User: The target is a cupin from Alphaproteobacteria: MKFKITRAKENKFESGLRGFFSYKNLGIEEATSGDFGANVIKAIEGKHANGEWHYHKLKFQMVFILKGSVEFEYKGEGTFTLNEGDVVYQPPEIHHREIKHSDDLELIEITSPAEFETISLSKNN

The starting nanobody, numbered sequentially, is: DVQLVESGGGLVQPGGSLRLSCAASESELFSLRMAWYRQGPGEQRELVAVISRNGGTEYADSVKGRFTISRDNAKNMVYLLMSNLRPEDTAVYYCNRLFSIPWGQGTQVTVSS

A model of the two together, with the target as the first chain:
Amino acid sequence: MKFKITRAKENKFESGLRGFFSYKNLGIEEATSGDFGANVIKAIEGKHANGEWHYHKLKFQMVFILKGSVEFEYKGEGTFTLNEGDVVYQPPEIHHREIKHSDDLELIEITSPAEFETISLSKNN
Amino acid sequence: DVQLVESGGGLVQPGGSLRLSCAASESELFSLRMAWYRQGPGEQRELVAVISRNGGTEYADSVKGRFTISRDNAKNMVYLLMSNLRPEDTAVYYCNRLFSIPWGQGTQVTVSS
């Protein structure tokens, strides 16, 4: 693991393969050799997630809302709107989905490990 | 700190093939997700292919079935095999850790008859 500063001035959002969100990698995956991941995730205006139920195979996940809002539904807990400054801890494998988000949504996601499997529960789940 | 050096670009006719290579001089790539990107004339850089540390792959729809990303962790190398190339594949191709900075110089691929 190496000491690292990722400069905001030089870092840019890059679109994901699906076109719903863009990502800014904060350099933590490399610095920790994959033990932790950190990204800023930004909504692409006019694009909407498909609202699919899913869960993640990981040990830790935190989401901090930097701008805008997002509504999530969590199996066994309910539906919640998260606004600027709100933080959610998502336990390992909690089933959840996005209901909607604002066009200006921006959040930071921190995970352990950096790379993890996402399991879709569409149709029967 | 980490330099990524892309190579293998060149001039090729439509329908041709090229294999791009990506080497890291100072770091181990085996623990990282790696990607190939491209930037065409006057265009935004776009993500083309992603490879997980365990070898899983994903592709942009525009290249699916024609491009293959692979890695050789022992040699600290990532590759992009491009087949059935089209004029619209003309771009500077960049290798990087997924969604990360800094960028290398890239390697030019030109598909022209």

All structures are predicted, and every verdict on binding is computed from them rather than measured.

The first variant is L98→S in CDR3, where the leucine's backbone hydrogen-bonds to target N25. What happens?

Expert: It is predicted to be deleterious, so the starting design remains the running best. No reliable binding arrangement emerges. Serine has the same backbone groups, so the leucine side chain may help hold the loop in shape.

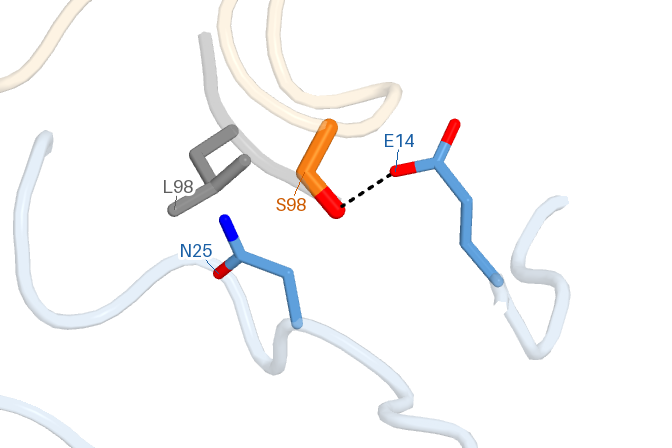
L98→S near target E14 and N25, with the old side chain gray, the new one orange and target residues blue. In every panel, a dashed line is a polar contact in that particular model; the description keeps to bonds found in a majority of the models.

User: What about R33→H/E58→M/I101→S? In CDR1, R33 forms a salt bridge with target E29 and touches E115. E58 in CDR2 lies against target L17, and I101 against target E10 and N11.

Expert: Computed binding goes down sharply, and the nanobody's placement becomes uncertain. Losing arginine's positive charge beside a glutamate is a plausible cause, but the mutations cannot be separated.

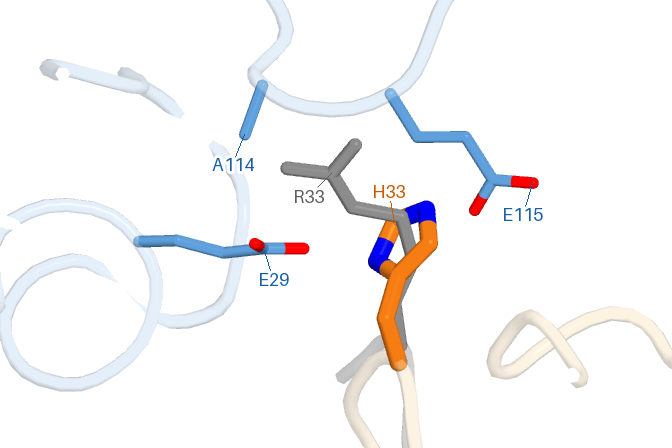
R33→H with target E29, A114 and E115.

User: Next is L32→V/R97→Y/F99→Y. L32 touches target E29 and E30, while R97 pairs with target E30 but sits near the like-charged K4. F99 contacts target E14, G16 and Y23, and bonds backbone to backbone with N25.

Expert: The combination is predicted to be neutral and is not kept. V32 touches target E29 and S33, and Y99 preserves the backbone bond. Y97 rests against target E30, giving up both the salt bridge and the nearby repulsion, which may offset each other. Binder S100 switches its hydrogen bond from target N25 to E30.

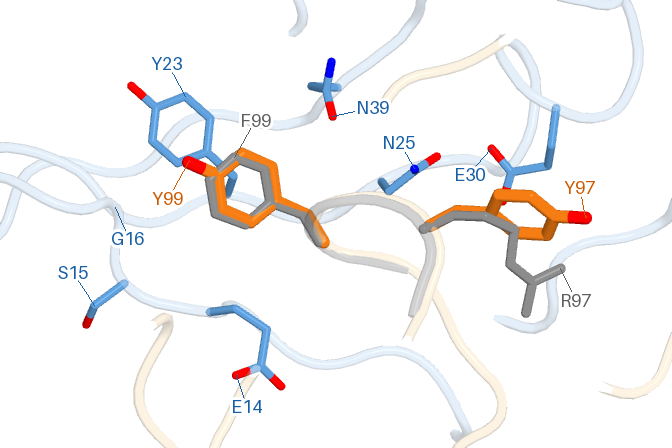
F99→Y and R97→Y with target Y23, N25 and E30.

User: And E58→W/F99→V/I101→H, replacing the residues that meet target L17, Y23 and N11, respectively?

Expert: This variant underperforms in silico and yields no dependable model of the complex. Valine may be too small to cover the surface that the phenylalanine ring did, though either other mutation could be responsible.

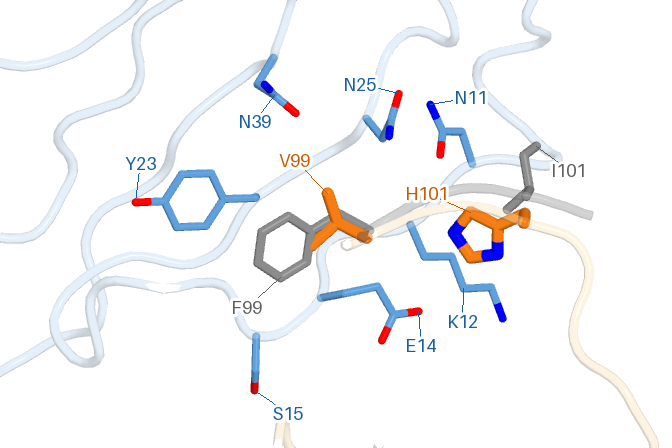
F99→V and I101→H with target N11, E14, Y23 and N25.

User: How does I101→R fare alone, given the isoleucine's contacts with target E10 and N11?

Expert: Computed binding is essentially unchanged, so the starting design stays. R101 touches target K12 and forms a salt bridge with E14. Meanwhile binder F99 loses its contact with target E14 and its backbone bond to N25, perhaps cancelling the gain.

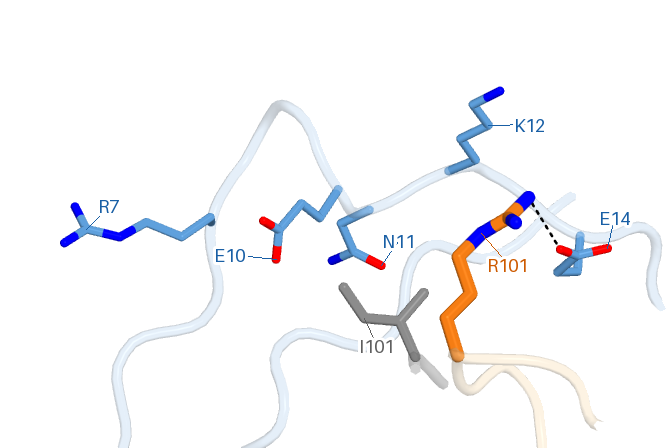
I101→R with target E10, N11, K12 and E14.

User: Take S31→K/I101→Q. S31 in CDR1 rests against target S33, and I101 still meets target E10 and N11.

Expert: The pair is predicted to be beneficial and becomes the running best. K31 only grazes target S33, while Q101 hydrogen-bonds to target E14, which binder F99 no longer touches. An amide may suit this polar loop better than isoleucine, and lysine may complement the acidic surroundings, but neither is tested alone.

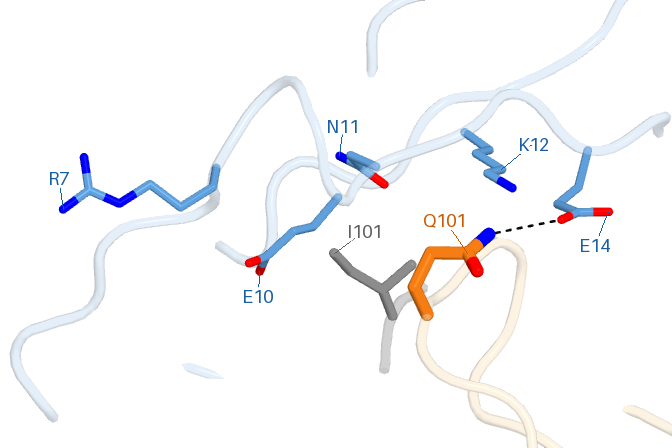
I101→Q with target E10, N11, K12 and E14.

User: What does S52→G do? This CDR2 serine hydrogen-bonds to target E115.

Expert: Computed binding goes up, and the mutation joins the running best. G52 hardly reaches target E115, and binder F99 loses its backbone bond to target N25, so the contacts do not explain the gain. Glycine might give CDR2 room to settle.

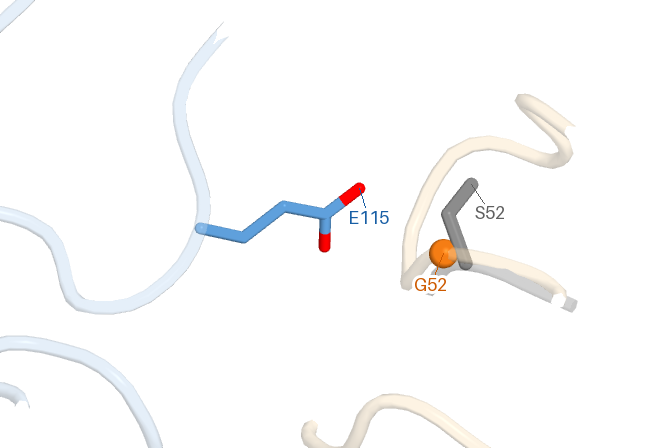
S52→G beside target E115.

User: Consider R33→M/E58→F/F99→H. R33 pairs with target E29, E58 touches target L17, and F99 lies against target G16 and Y23.

Expert: This is predicted to be damaging. M33 still touches target E29 and E115 and bonds to E29 through its backbone, but the salt bridge is gone. F58 stays against target L17, and H99 meets target Y23 while restoring the backbone bond to N25. With so much retained, the lost charge is a reasonable suspect.

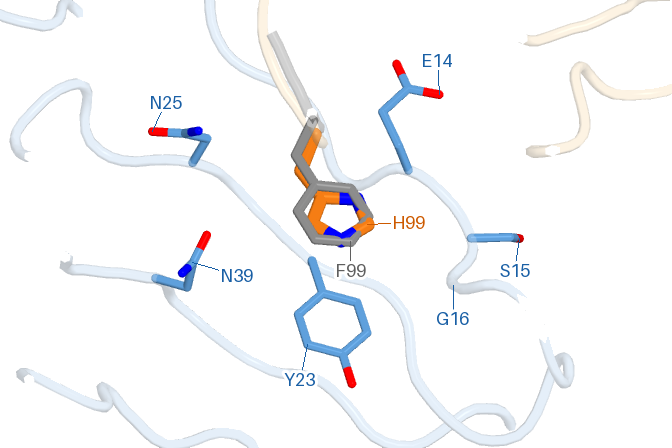
F99→H with target G16, Y23 and N25.

User: And L32→V/R53→S/N54→K? L32 touches target E29 and E30. R53 bonds to the backbone of target S33 and, through its own backbone, to E115. N54 has no lasting contact.

Expert: These are predicted to be tolerated, without a gain, and are not kept. V32 holds the same contacts, and K54 finds no steady partner. S53 trades the bond to target S33 for a further one to E115, possibly an even exchange. Backbone bonds also appear from binder R33 to target E29 and binder F99 to target N25.

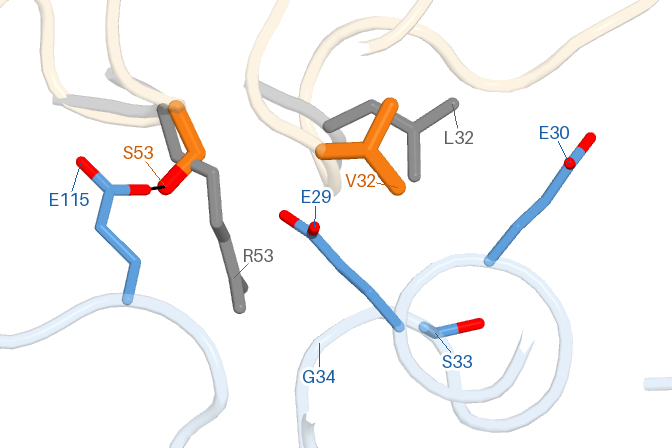
L32→V and R53→S with target E29, E30, S33 and E115.

User: Now R53→L/F99→Q/Q101→Y. R53 bonds to target S33 and E115, F99 covers target G16 and Y23, and Q101 bonds to target E14 and the K12 backbone.

Expert: It underperforms badly in silico, and the nanobody shifts position. L53 retains only the backbone bond to target E115, Q99 touches target N25 instead, and Y101 moves to bond with target E30. Binder S100 also loses its bond to target N25. CDR3 seems to have lost the anchors that positioned it.

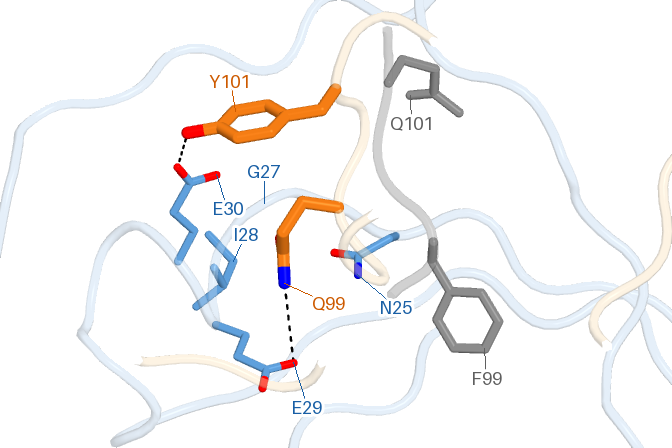
F99→Q and Q101→Y near target N25, E29 and E30, with the old binder overlaid on the new pose.

User: What of F30→S/L32→V/F99→Y? F30 has no steady target contact, L32 touches target E29 and E30, and F99 meets target G16 and Y23.

Expert: This variant outperforms the running best in silico and replaces it. S30 has no steady contact either, and V32 keeps both glutamates. Y99 lies against target Y23 and regains the backbone bond to N25, while binder R33 adds a backbone bond to target E29. These bonds may help, but both also appeared in the neutral L32→V/R53→S/N54→K variant, so they are not the whole explanation.

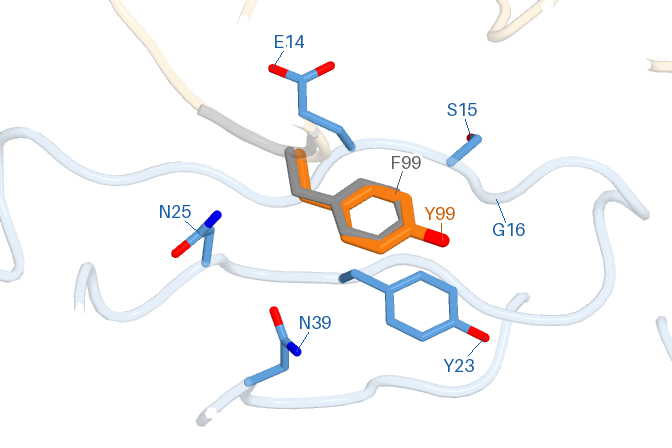
F99→Y with target G16, Y23 and N25.

User: What happens with G52→Y, where the glycine scarcely contacts target E115?

Expert: It is predicted to be strongly deleterious. Y52 and binder R53 both now press against target E115, so added contact is no guarantee of improvement. Since glycine also beat serine, this position probably has little room for a side chain.

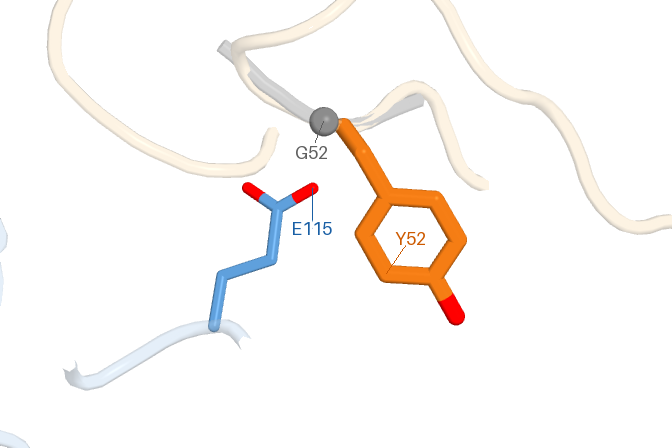
G52→Y beside target E115.

User: And Y99→P? The tyrosine touches target Y23 and pairs with the N25 backbone.

Expert: Computed binding falls steeply. P99 touches target E14 rather than Y23. Its backbone still bonds to target N25, as binder R97's now does, but the backbone-to-backbone pairing is lost. Binder K31, V32 and S100 also lose interactions. Proline lacks both an aromatic ring and a backbone NH, and its rigidity probably distorts the loop.

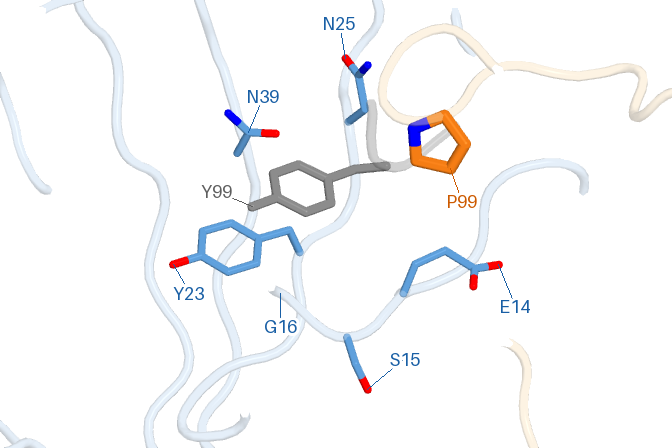
Y99→P with target E14, Y23 and N25.

User: How about V32→F/R53→S/Q101→N? V32 touches target E29 and E30, R53 bonds to target S33 and E115, and Q101 to target K12 and E14.

Expert: The set is predicted to be damaging. F32 adds contact with target S33, S53 bonds only to target E115, and N101 bonds to target N11 instead of K12 and E14. Binder K31 leaves target S33, and binder R33 loses its backbone bond to target E29. R53→S was part of a neutral variant earlier, so the shorter amide or the bulky ring is a likelier cause.

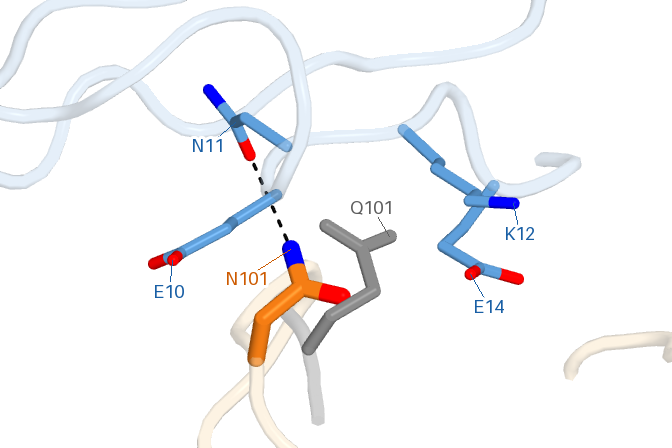
Q101→N with target N11, K12 and E14.

User: What does Y99→R do to the tyrosine's hold on target Y23 and N25?

Expert: It underperforms in silico. R99 touches both residues and bonds to target N25 through its backbone, but no longer backbone to backbone. A flexible, charged chain probably fits against target Y23 less well than an aromatic ring.

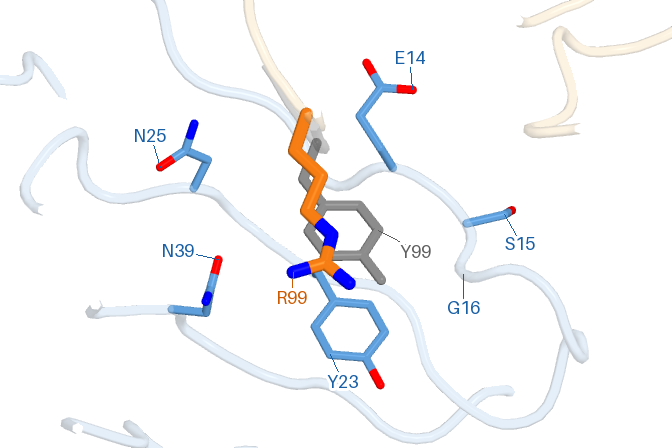
Y99→R with target Y23 and N25.

User: Next is R33→F/R97→K/Y99→S. The arginines form salt bridges with target E29 and E30, respectively, and Y99 meets target Y23 and N25.

Expert: This is predicted to be severely damaging, and no trustworthy complex is modelled. Lysine preserves the charge at binder position 97, but losing the other arginine and the ring together probably weakens both CDR1 and CDR3.

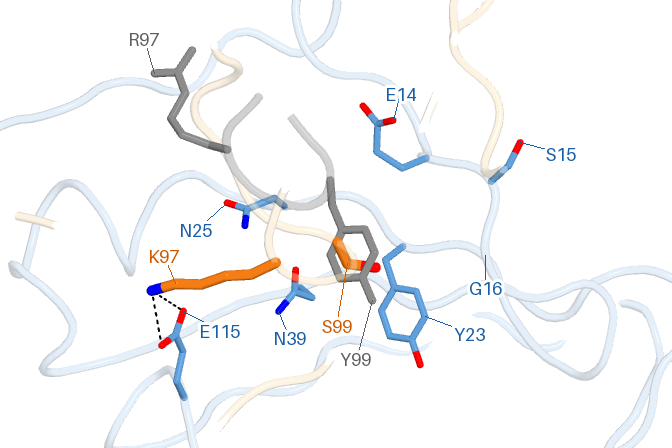
Y99→S and R97→K with target Y23, N25 and E115.

User: And V32→I/G56→R/Y59→F? V32 touches target E29 and E30. In CDR2, G56 has no stable contact and Y59 just brushes target L17.

Expert: The combination is predicted to be advantageous and becomes the running best. I32 and F59 keep their predecessors' contacts, while R56 reaches target E117. Binder S100 now touches target N25 without a hydrogen bond. Extending a positive side chain toward another glutamate may help, although no salt bridge is modelled, and isoleucine may fill its space better.

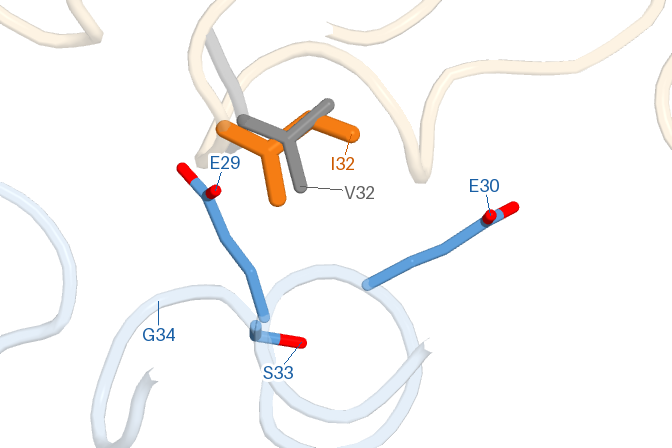
V32→I with target E29, E30 and S33.

User: What about R56→A/E58→D/R97→Q? R56 touches target E117, E58 lies against target L17, and R97 pairs with target E30.

Expert: Computed binding goes down. A56 only skims target E115, and Q97 makes faint contact with target N25, E29 and E30. Binder L29 and I32 also lose target E30. Elsewhere, D58 and the F59 backbone engage target R18, binder V50 touches target L17, and binder S100 regains its bond to target N25. These gains apparently cannot offset removing arginines from an acidic surface.

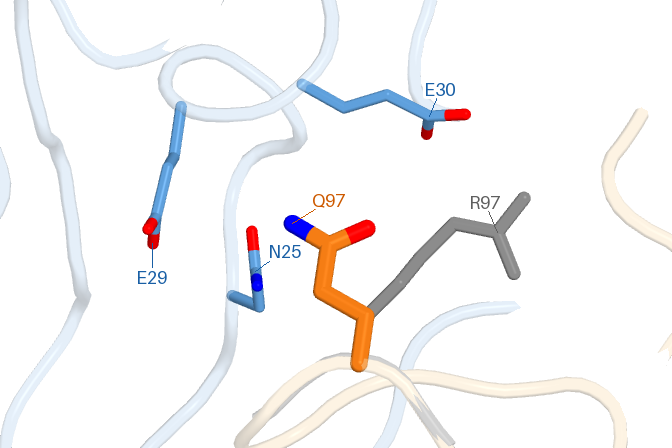
R97→Q with target N25, E29 and E30.

User: Which design is best overall, and what does this target want?

Expert: The best carries F30→S/S31→K/L32→I/S52→G/G56→R/Y59→F/F99→Y/I101→Q. It is predicted to bind far better than the start, with a confidently modelled interface.

Its sequence is: DVQLVESGGGLVQPGGSLRLSCAASESELSKIRMAWYRQGPGEQRELVAVIGRNGRTEFADSVKGRFTISRDNAKNMVYLLMSNLRPEDTAVYYCNRLYSQPWGQGTQVTVSS

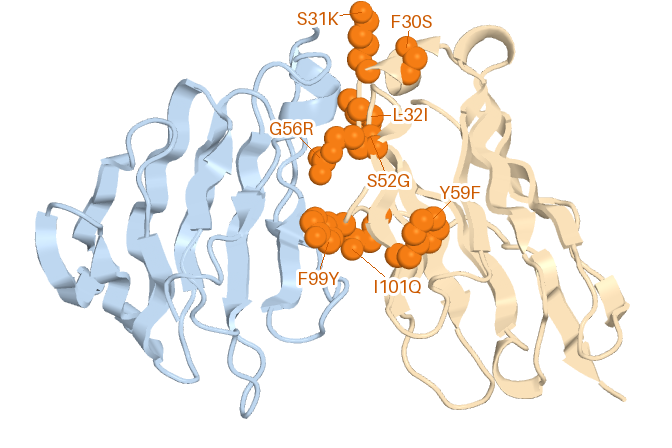
The whole final complex, with the target pale blue, the binder pale orange and side chains that differ from the start as orange spheres.

The predictions favor positive side chains facing the target's glutamates: binder R33 at E29, R97 at E30 and R56 near E117. Every variant replacing R33 fares worse, though always alongside other mutations, whereas R97 is replaced in one neutral combination. Binder position 32 suits an aliphatic residue against target E29 and E30.

In CDR3, they favor leucine at 98 and tyrosine or phenylalanine at 99, with both backbones bonding to target N25 and the ring against target Y23. Glutamine at binder position 101 has the reach to bond with target K12 and E14. Framework residues complete the surface, with binder L47 against target G16 and L17, and binder W103 against target E14.

Binder position 52 does best as glycine. The predictions argue against a bulky ring there, serine at 98, proline or arginine at 99, and removing several arginines that face the acidic surface.